The target is a bacterial DNA-binding protein with a helix-turn-helix (HTH) domain, and the chain shown may be just one domain of it. The binder, a nanobody, is modelled against a site spanning helices, a connecting loop and the target's C-terminal tail.

Target sequence: MEIYPIRAHRIHIVITLDLREFQQQQEKDFLQTSLQQAKFNQKKAAELLGLTYHQLRALLKKHQI

Starting nanobody: QVQLQESGGGLVQPGGSLRLSCIASGRTISDDLLGWFRQVPGKERTFVSGISASSSVIYYVNSVKGRFTISRDRAKNTVYLQMNSLKPEDTAVYYCAASSFETGDTYWGQGTQVTVSS

This is the structural model for those sequences.
């Protein structure tokens, strides 16, 4: 239940509410940051996120990372 | 079980370029998270760059950003590190690493020496 104050496409500055899209993008960003911090070690990334390895694997696959 | 073998290291002058390659055998690494690390004698191995399975996420440490480019070739089971504008502080043994999609375990190559010196 995340409320978007503003949804902006990079070049169009269009204000649109799309909670599902915002939540998916935040999840993807969090995954990317965790990979960077874990130096692309998947087990360490899972630890940083408080996830099991299998949960991390599913999220990486879901977001095509 | 995967075996990683780096190549392409050598001696180069400051400002020069080298391209490192890391070929995998024993299994495909096309679904793995891949990275390059480097180690100077007496110090810990340090992260240099990483690339995700789809290549959609790529990261470089600040000291190499703009000079190094990581890439992969899924058909050749290989990851590359193009190193341009090399500096003496880039001198190290470079290791490739694969974090297995199946298990999360990390596998390391044997390393290739890069020496940047006049």
């Amino acid at each position: 239940m995340e409320i978007y104050p503003i949804r902006a496409h990079r070049i169009h500055i269009v204000i649109t509410l799309d909670l599902r899209e915002f939540q998916q993008q935040q999840e993807k960003d969090f995954l990317q940051t965790s990979l960077q911090q874990a130096k692309f070690n998947q087990k360490k990334a899972a630890e940083l996120l408080g996830l099991t390895y299998h949960q991390l694997r599913a999220l990486l696959k879901k977001h095509q990372i | 079980q995967v075996q990683l073998q780096e190549s392409g290291g050598g001696l180069v002058q400051p400002g020069g370029s080298l391209r490192l390659s890391c070929i995998a055998s024993g299994r495909t690494i096309s679904d793995d998270l891949l990275g390059w690390f480097r180690q100077v004698p007496g110090k810990e191995r340090t992260f240099v760059s990483g690339i995700s399975a789809s290549s959609s996420v790529i990261y470089y440490v600040n000291s190499v950003k703009g000079r190094f480019t990581i890439s992969r070739d899924r058909a050749k089971n290989t990851v590359y590190l193009q190193m341009n504008s090399l500096k003496p502080e880039d001198t190290a043994v470079y290791y490739c690493a694969a974090s297995s999609f199946e298990t999360g375990d990390t596998y390391w190559g044997q390393g290739t020496q890069v020496t940047v010196s006049s």

All structures and outcomes here are computed predictions, not assay results. Numbering is sequential along each chain, not by an antibody scheme. Each variant edits the nanobody's parent sequence, the best design so far, and is compared with it.

## Variant 1: Ser99→Gln

Ser99→Gln, in CDR3, ranks worse. Serine hydrogen-bonds with target Gln42. Glutamine reaches the backbone of target Phe40 and Gln42 and rests against Asn41, but its own backbone no longer bonds to Gln42. The longer side chain may hold the loop out of position.

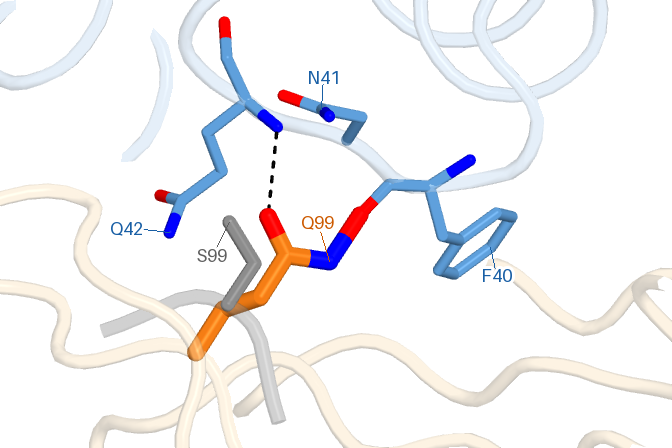
Ser99→Gln, with the old side chain in gray, the new one in orange, and target Phe40, Asn41 and Gln42 in blue. Only one of the repeated predictions is pictured each time, with dashes for its possible hydrogen bonds; the discussion ignores those that don't recur across predictions.

## Variant 2: Ser54→Arg

Ser54→Arg, in CDR2, is predicted to boost binding and is carried forward. Serine's hydrogen bonds to the backbone of target Gln64 and Ile65 give way to arginine packing against Gln64. Binder Ser55 takes up bonding to that tail and binder Ala97 meets target Phe40, which may outweigh CDR3's lost bonds to target Tyr53.

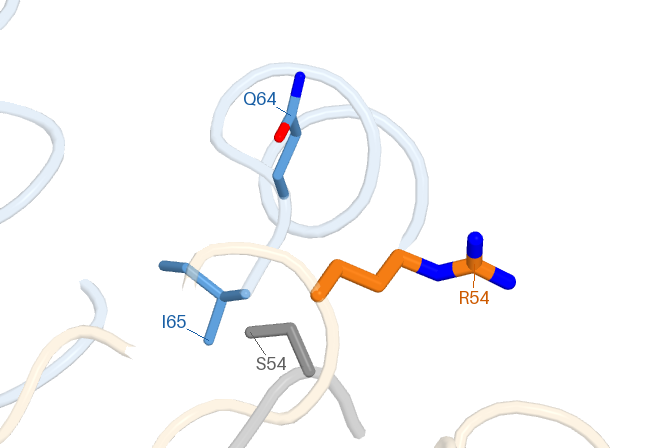
Ser54→Arg beside target Gln64 and Ile65.

## Variant 3: Leu33→Ala

Leu33→Ala, in CDR1, ranks far worse. Leucine lies against target Leu35 and Phe40, whereas the alanine variant cannot be placed reliably. Lost hydrophobic packing is a plausible cause in this parent sequence.

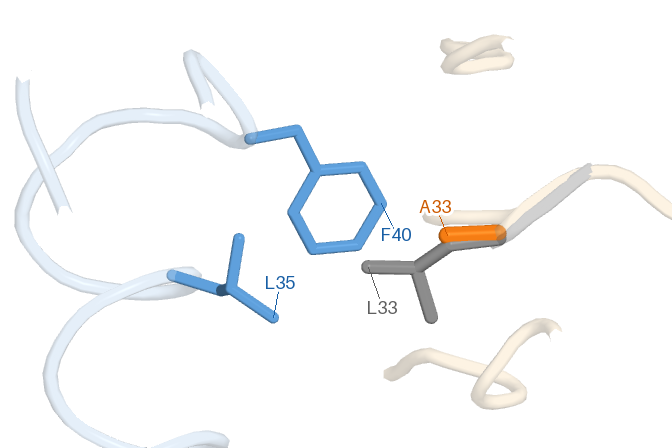
Leu33→Ala laid onto the parent's pose, with target Leu35 and Phe40.

## Variant 4: Arg54→His

Arg54→His is predicted to diminish binding. Both side chains contact target Gln64, but binder Ser55 loses its bonds there and binder Leu33 leaves target Leu35. Restored CDR3 bonds to target Tyr53 apparently do not compensate.

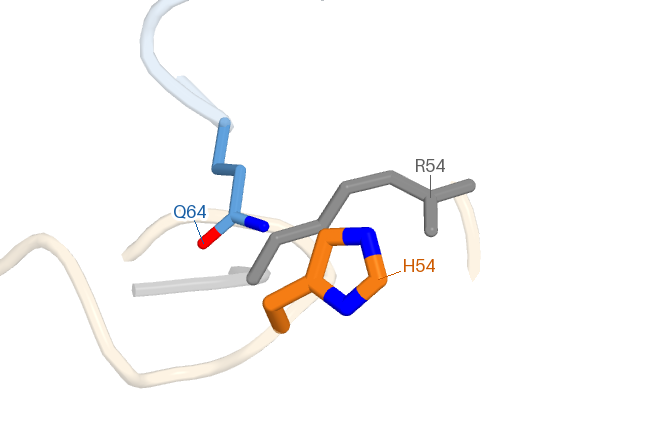
Arg54→His beside target Gln64.

## Variant 5: Tyr59→Lys

Tyr59→Lys, in CDR2, ranks about the same and is not kept. Lysine preserves tyrosine's contact with target Gln32 and adds a salt bridge to target Asp29. The cost of stripping water from the charges may cancel their attraction.

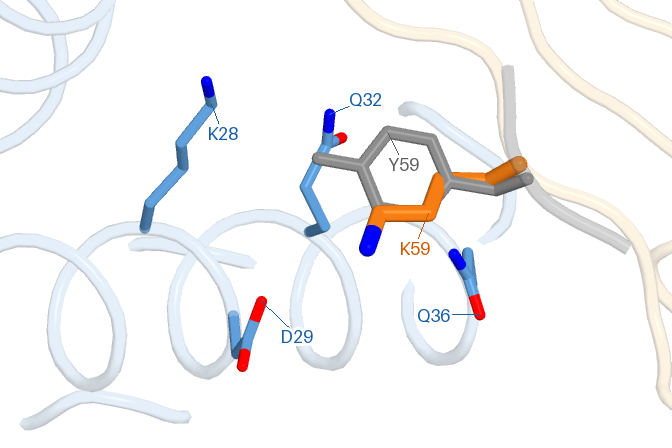
Tyr59→Lys with target Lys28, Asp29, Gln32 and Gln36.

## Variant 6: Thr103→Asn

With Thr103→Asn in CDR3, the nanobody is predicted to bind more tightly, and the edit joins Arg54 in the parent sequence. Threonine only grazes target Tyr53, and asparagine only grazes target Lys43 and Tyr53. The benefit may be indirect: binder Phe101 now settles against target Gln42 and Arg57, and binder Gly104 bonds with Gln42, backbone to backbone.

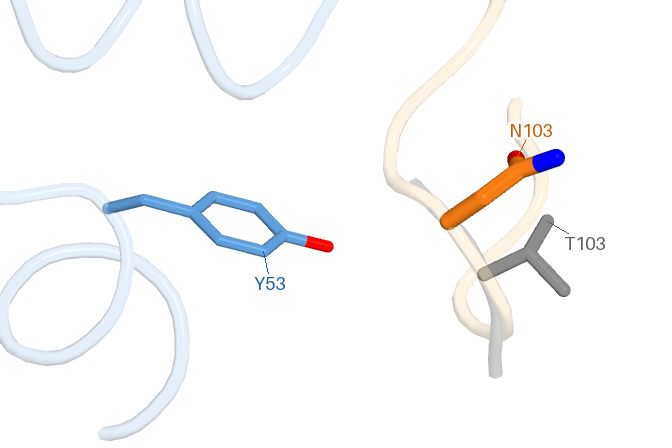
Thr103→Asn beside target Tyr53.

## Variant 7: Ser100→Leu

Ser100→Leu, in CDR3, is predicted to be very harmful. The backbone bond to target Gln42 survives, but neighbouring binder Phe101 loses contact with target Gln42 and Leu60. Despite new contacts elsewhere, leucine's bulk may distort the loop.

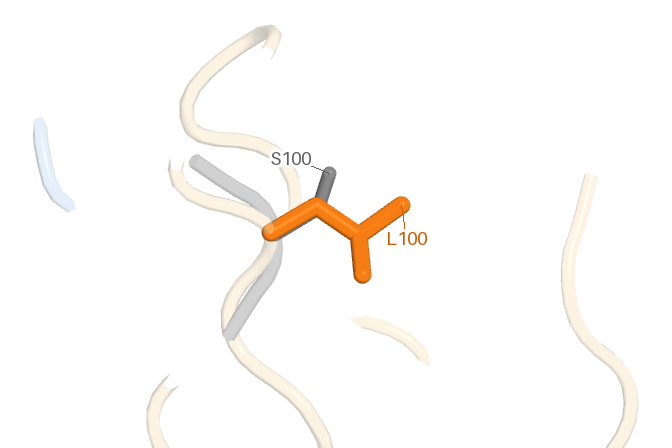
Ser100→Leu, with no target residue near enough to draw.

## Variant 8: Ser99→Ile

Ser99→Ile ranks far worse. In this parent sequence, serine touches target Phe40 and hydrogen-bonds to its backbone and to target Gln42. Isoleucine yields no dependable binding arrangement, perhaps because its branched, nonpolar side chain cannot replace those bonds.

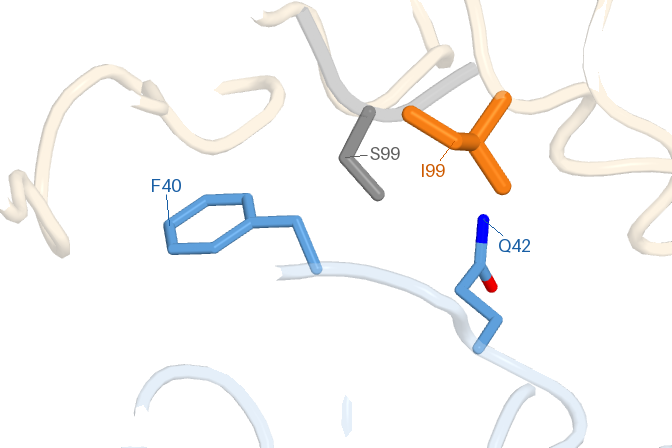
Ser99→Ile with target Phe40 and Gln42.

## Variant 9: Ser99→Ala

Ser99→Ala is predicted to diminish binding sharply. Alanine still touches target Phe40 but loses serine's hydrogen bonds, and binder Phe101 disengages from target Gln42, Arg57 and Leu60. Since only a hydroxyl is removed, small size alone seems insufficient here.

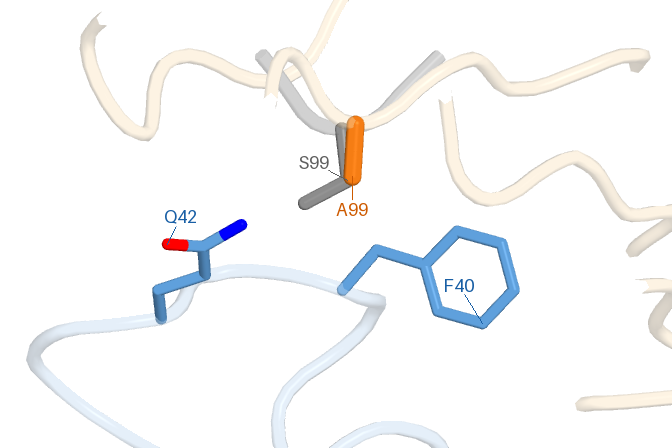
Ser99→Ala with target Phe40 and Gln42.

## Variant 10: Ser99→Asn

Ser99→Asn ranks better and is carried forward with Arg54 and Asn103. Asparagine gives up serine's contacts with target Phe40, nestles against target Asn41 and Gln42, and bonds to both the backbone and side chain of Gln42. Its amide, shorter than glutamine's, seems to have a suitable reach.

The pose also shifts, so the gain may not be purely local. Binder Phe47 replaces Phe37 and Glu44 against target Lys39, binder Leu33 reaches target Gln42, and binder Ser52 bonds to the backbone of target Ile65.

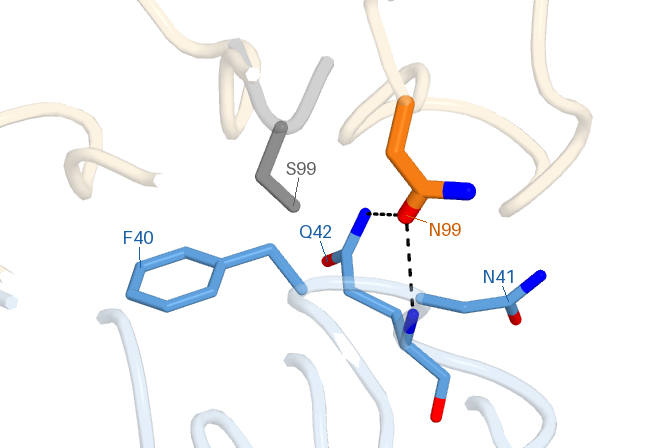
Ser99→Asn with target Phe40, Asn41 and Gln42.

## Variant 11: Gly50→Ile

With Gly50→Ile in CDR2, the nanobody is predicted to bind much more weakly. Glycine scarcely meets target Phe40, while isoleucine presses against target Lys39 and Phe40. Binder Phe47 loses those same partners, suggesting that the added bulk displaces useful framework packing.

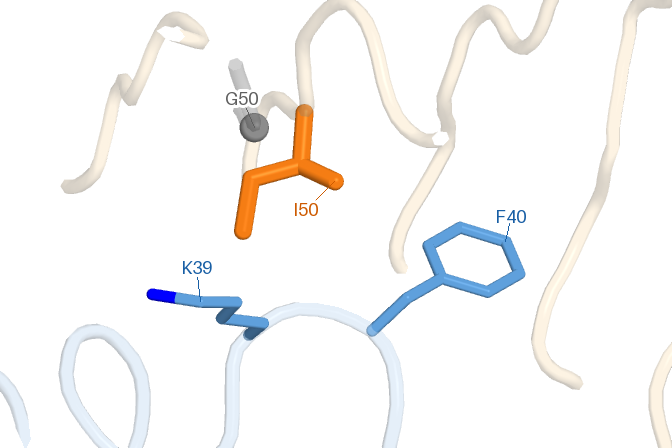
Gly50→Ile beside target Lys39 and Phe40.

## Variant 12: Ile58→Leu

Ile58→Leu, in CDR2, is predicted to be harmful. Isoleucine brushes target Gln36, and leucine makes no consistent contact. Adjacent binder Val57 loses its packing with target Phe40 and Ile65, so the altered branching may reposition this strand.

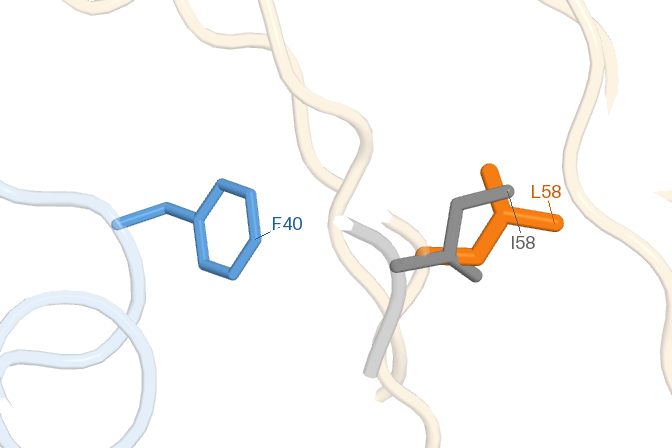
Ile58→Leu with target Phe40.

## Variant 13: Ser56→His

Ser56→His, in CDR2, ranks far worse. Serine lightly touches target Gln32, Gln64 and Ile65, but histidine finds no lasting partner. Binder Val57 again parts from target Phe40 and Ile65, possibly because the loop moves to accommodate the ring.

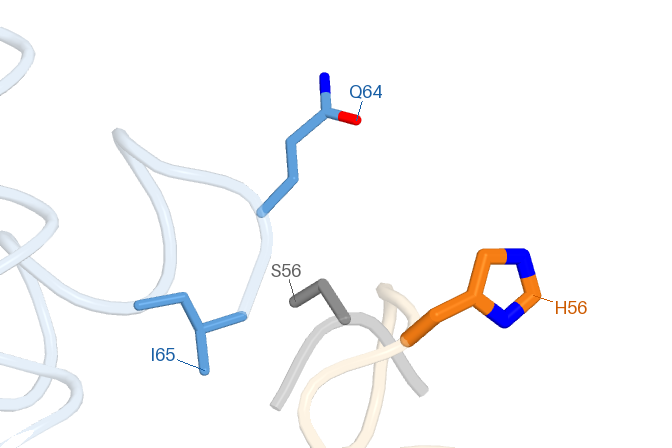
Ser56→His with target Gln64 and Ile65.

## Variant 14: Leu33→Ala

Leu33→Ala, repeated with Asn99 and Asn103 present, is predicted to be harmless but no better, and is not kept. Alanine loses target Leu35 yet retains target Phe40 and Gln42, while CDR2's bonds to target Ile65 rearrange. The contrast with variant 3 suggests that the revised CDR3 makes the interface less dependent on leucine.

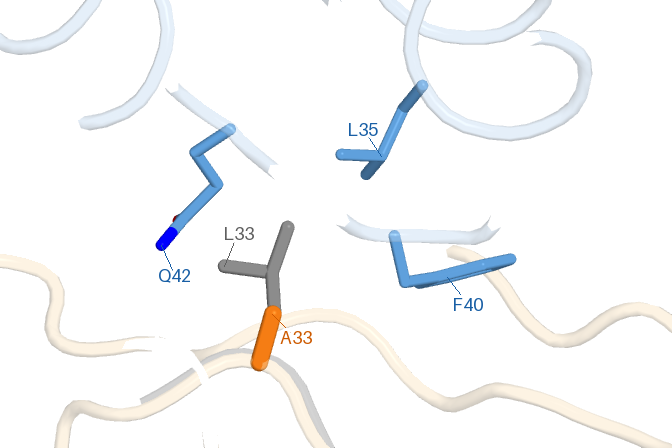
Leu33→Ala with target Leu35, Phe40 and Gln42.

## Variant 15: Ser55→Gly

Ser55→Gly, in CDR2, leaves predicted binding about unchanged, and serine stays. Either residue merely skims target Ile65, so the hydroxyl appears dispensable in this pose. A new contact between binder Phe101 and target Lys61 brings no evident benefit.

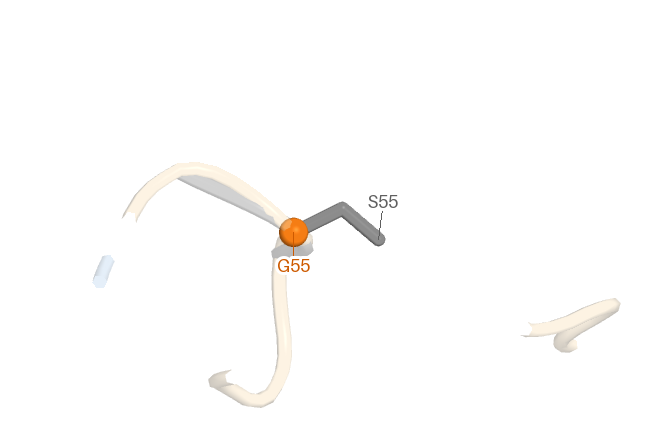
Ser55→Gly, with no target residue close enough to show.

## Variant 16: Asn99→Tyr

Asn99→Tyr is predicted to diminish binding greatly. Asparagine fits closely against target Asn41 and Gln42, whereas tyrosine leaves the nanobody's placement uncertain. Its ring is probably too large for the space.

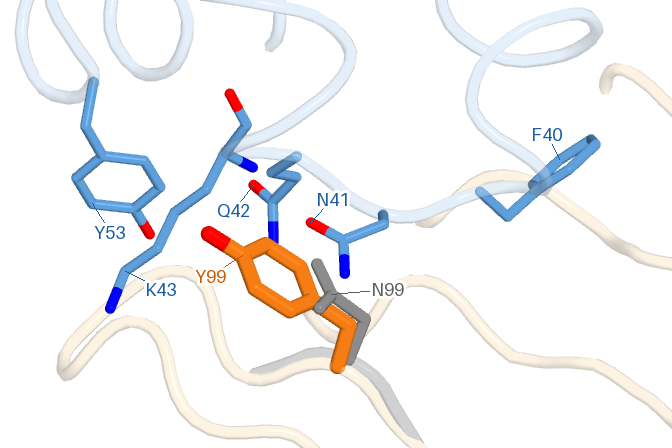
Asn99→Tyr laid onto the parent's pose, with target Phe40, Asn41, Gln42, Lys43 and Tyr53.

## Variant 17: Gly104→Ser

Gly104→Ser, in CDR3, ranks worse. Glycine's backbone bond to target Tyr53 is exchanged for bonds to target Asn41 and Gln42 and packing against target Lys43 and Tyr53. However, the salt bridges from binder Glu102 to target Arg57 and binder Asp105 to target Lys43 disappear. Glycine may permit a loop shape that aligns these charges.

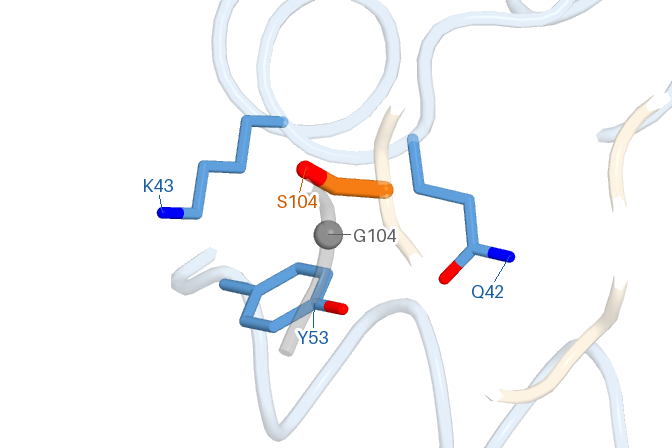
Gly104→Ser with target Gln42, Lys43 and Tyr53.

## Variant 18: Ser100→Asn

Ser100→Asn is predicted to be strongly harmful. Serine's backbone bonds to target Gln42 and Tyr53, and the variant gives no trustworthy complex to compare. Together with the leucine result, this suggests a size limit regardless of polarity.

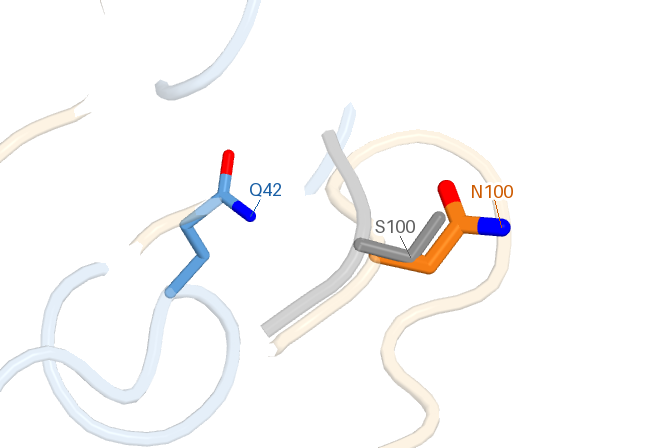
Ser100→Asn laid onto the parent's pose, with target Gln42.

## What the target wants

The best design combines Ser54→Arg, Ser99→Asn and Thr103→Asn. It ranks far better than the start, and its interface is predicted with confidence.

Final sequence: QVQLQESGGGLVQPGGSLRLSCIASGRTISDDLLGWFRQVPGKERTFVSGISARSSVIYYVNSVKGRFTISRDRAKNTVYLQMNSLKPEDTAVYYCAANSFENGDTYWGQGTQVTVSS

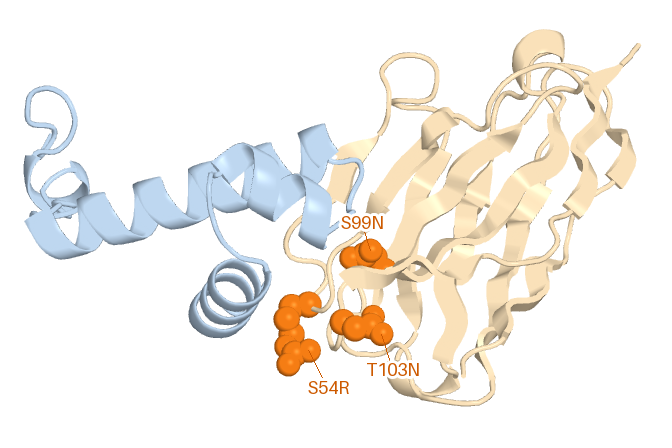
The final complex, with the target in pale blue, the binder in pale orange and the changed side chains as orange spheres.

The predictions favor a CDR3 that hydrogen-bonds closely with target Gln42 and Tyr53, largely through its backbone. Binder position 99 prefers a compact polar side chain, with asparagine ahead of serine. Small Ser100 and Gly104, along with Asn103, appear to support the loop's shape. Binder Phe101 rests on target Arg57, while acidic binder Glu102 and Asp105 pair with target Arg57 and Lys43.

Target Phe40 is covered by the binder's hydrophobic and aromatic Leu33, Phe47, Val57 and Tyr59, although positions 33 and 59 each tolerate an edit in one parent sequence. Binder residues 52 to 54 hold the target's tail, with arginine preferred at 54.

The predictions argue against nonpolar or longer side chains at binder position 99, added bulk at 50, 56, 100 or 104, and edits beside Val57 that loosen its packing. They favor keeping this network intact over adding local contacts at its expense.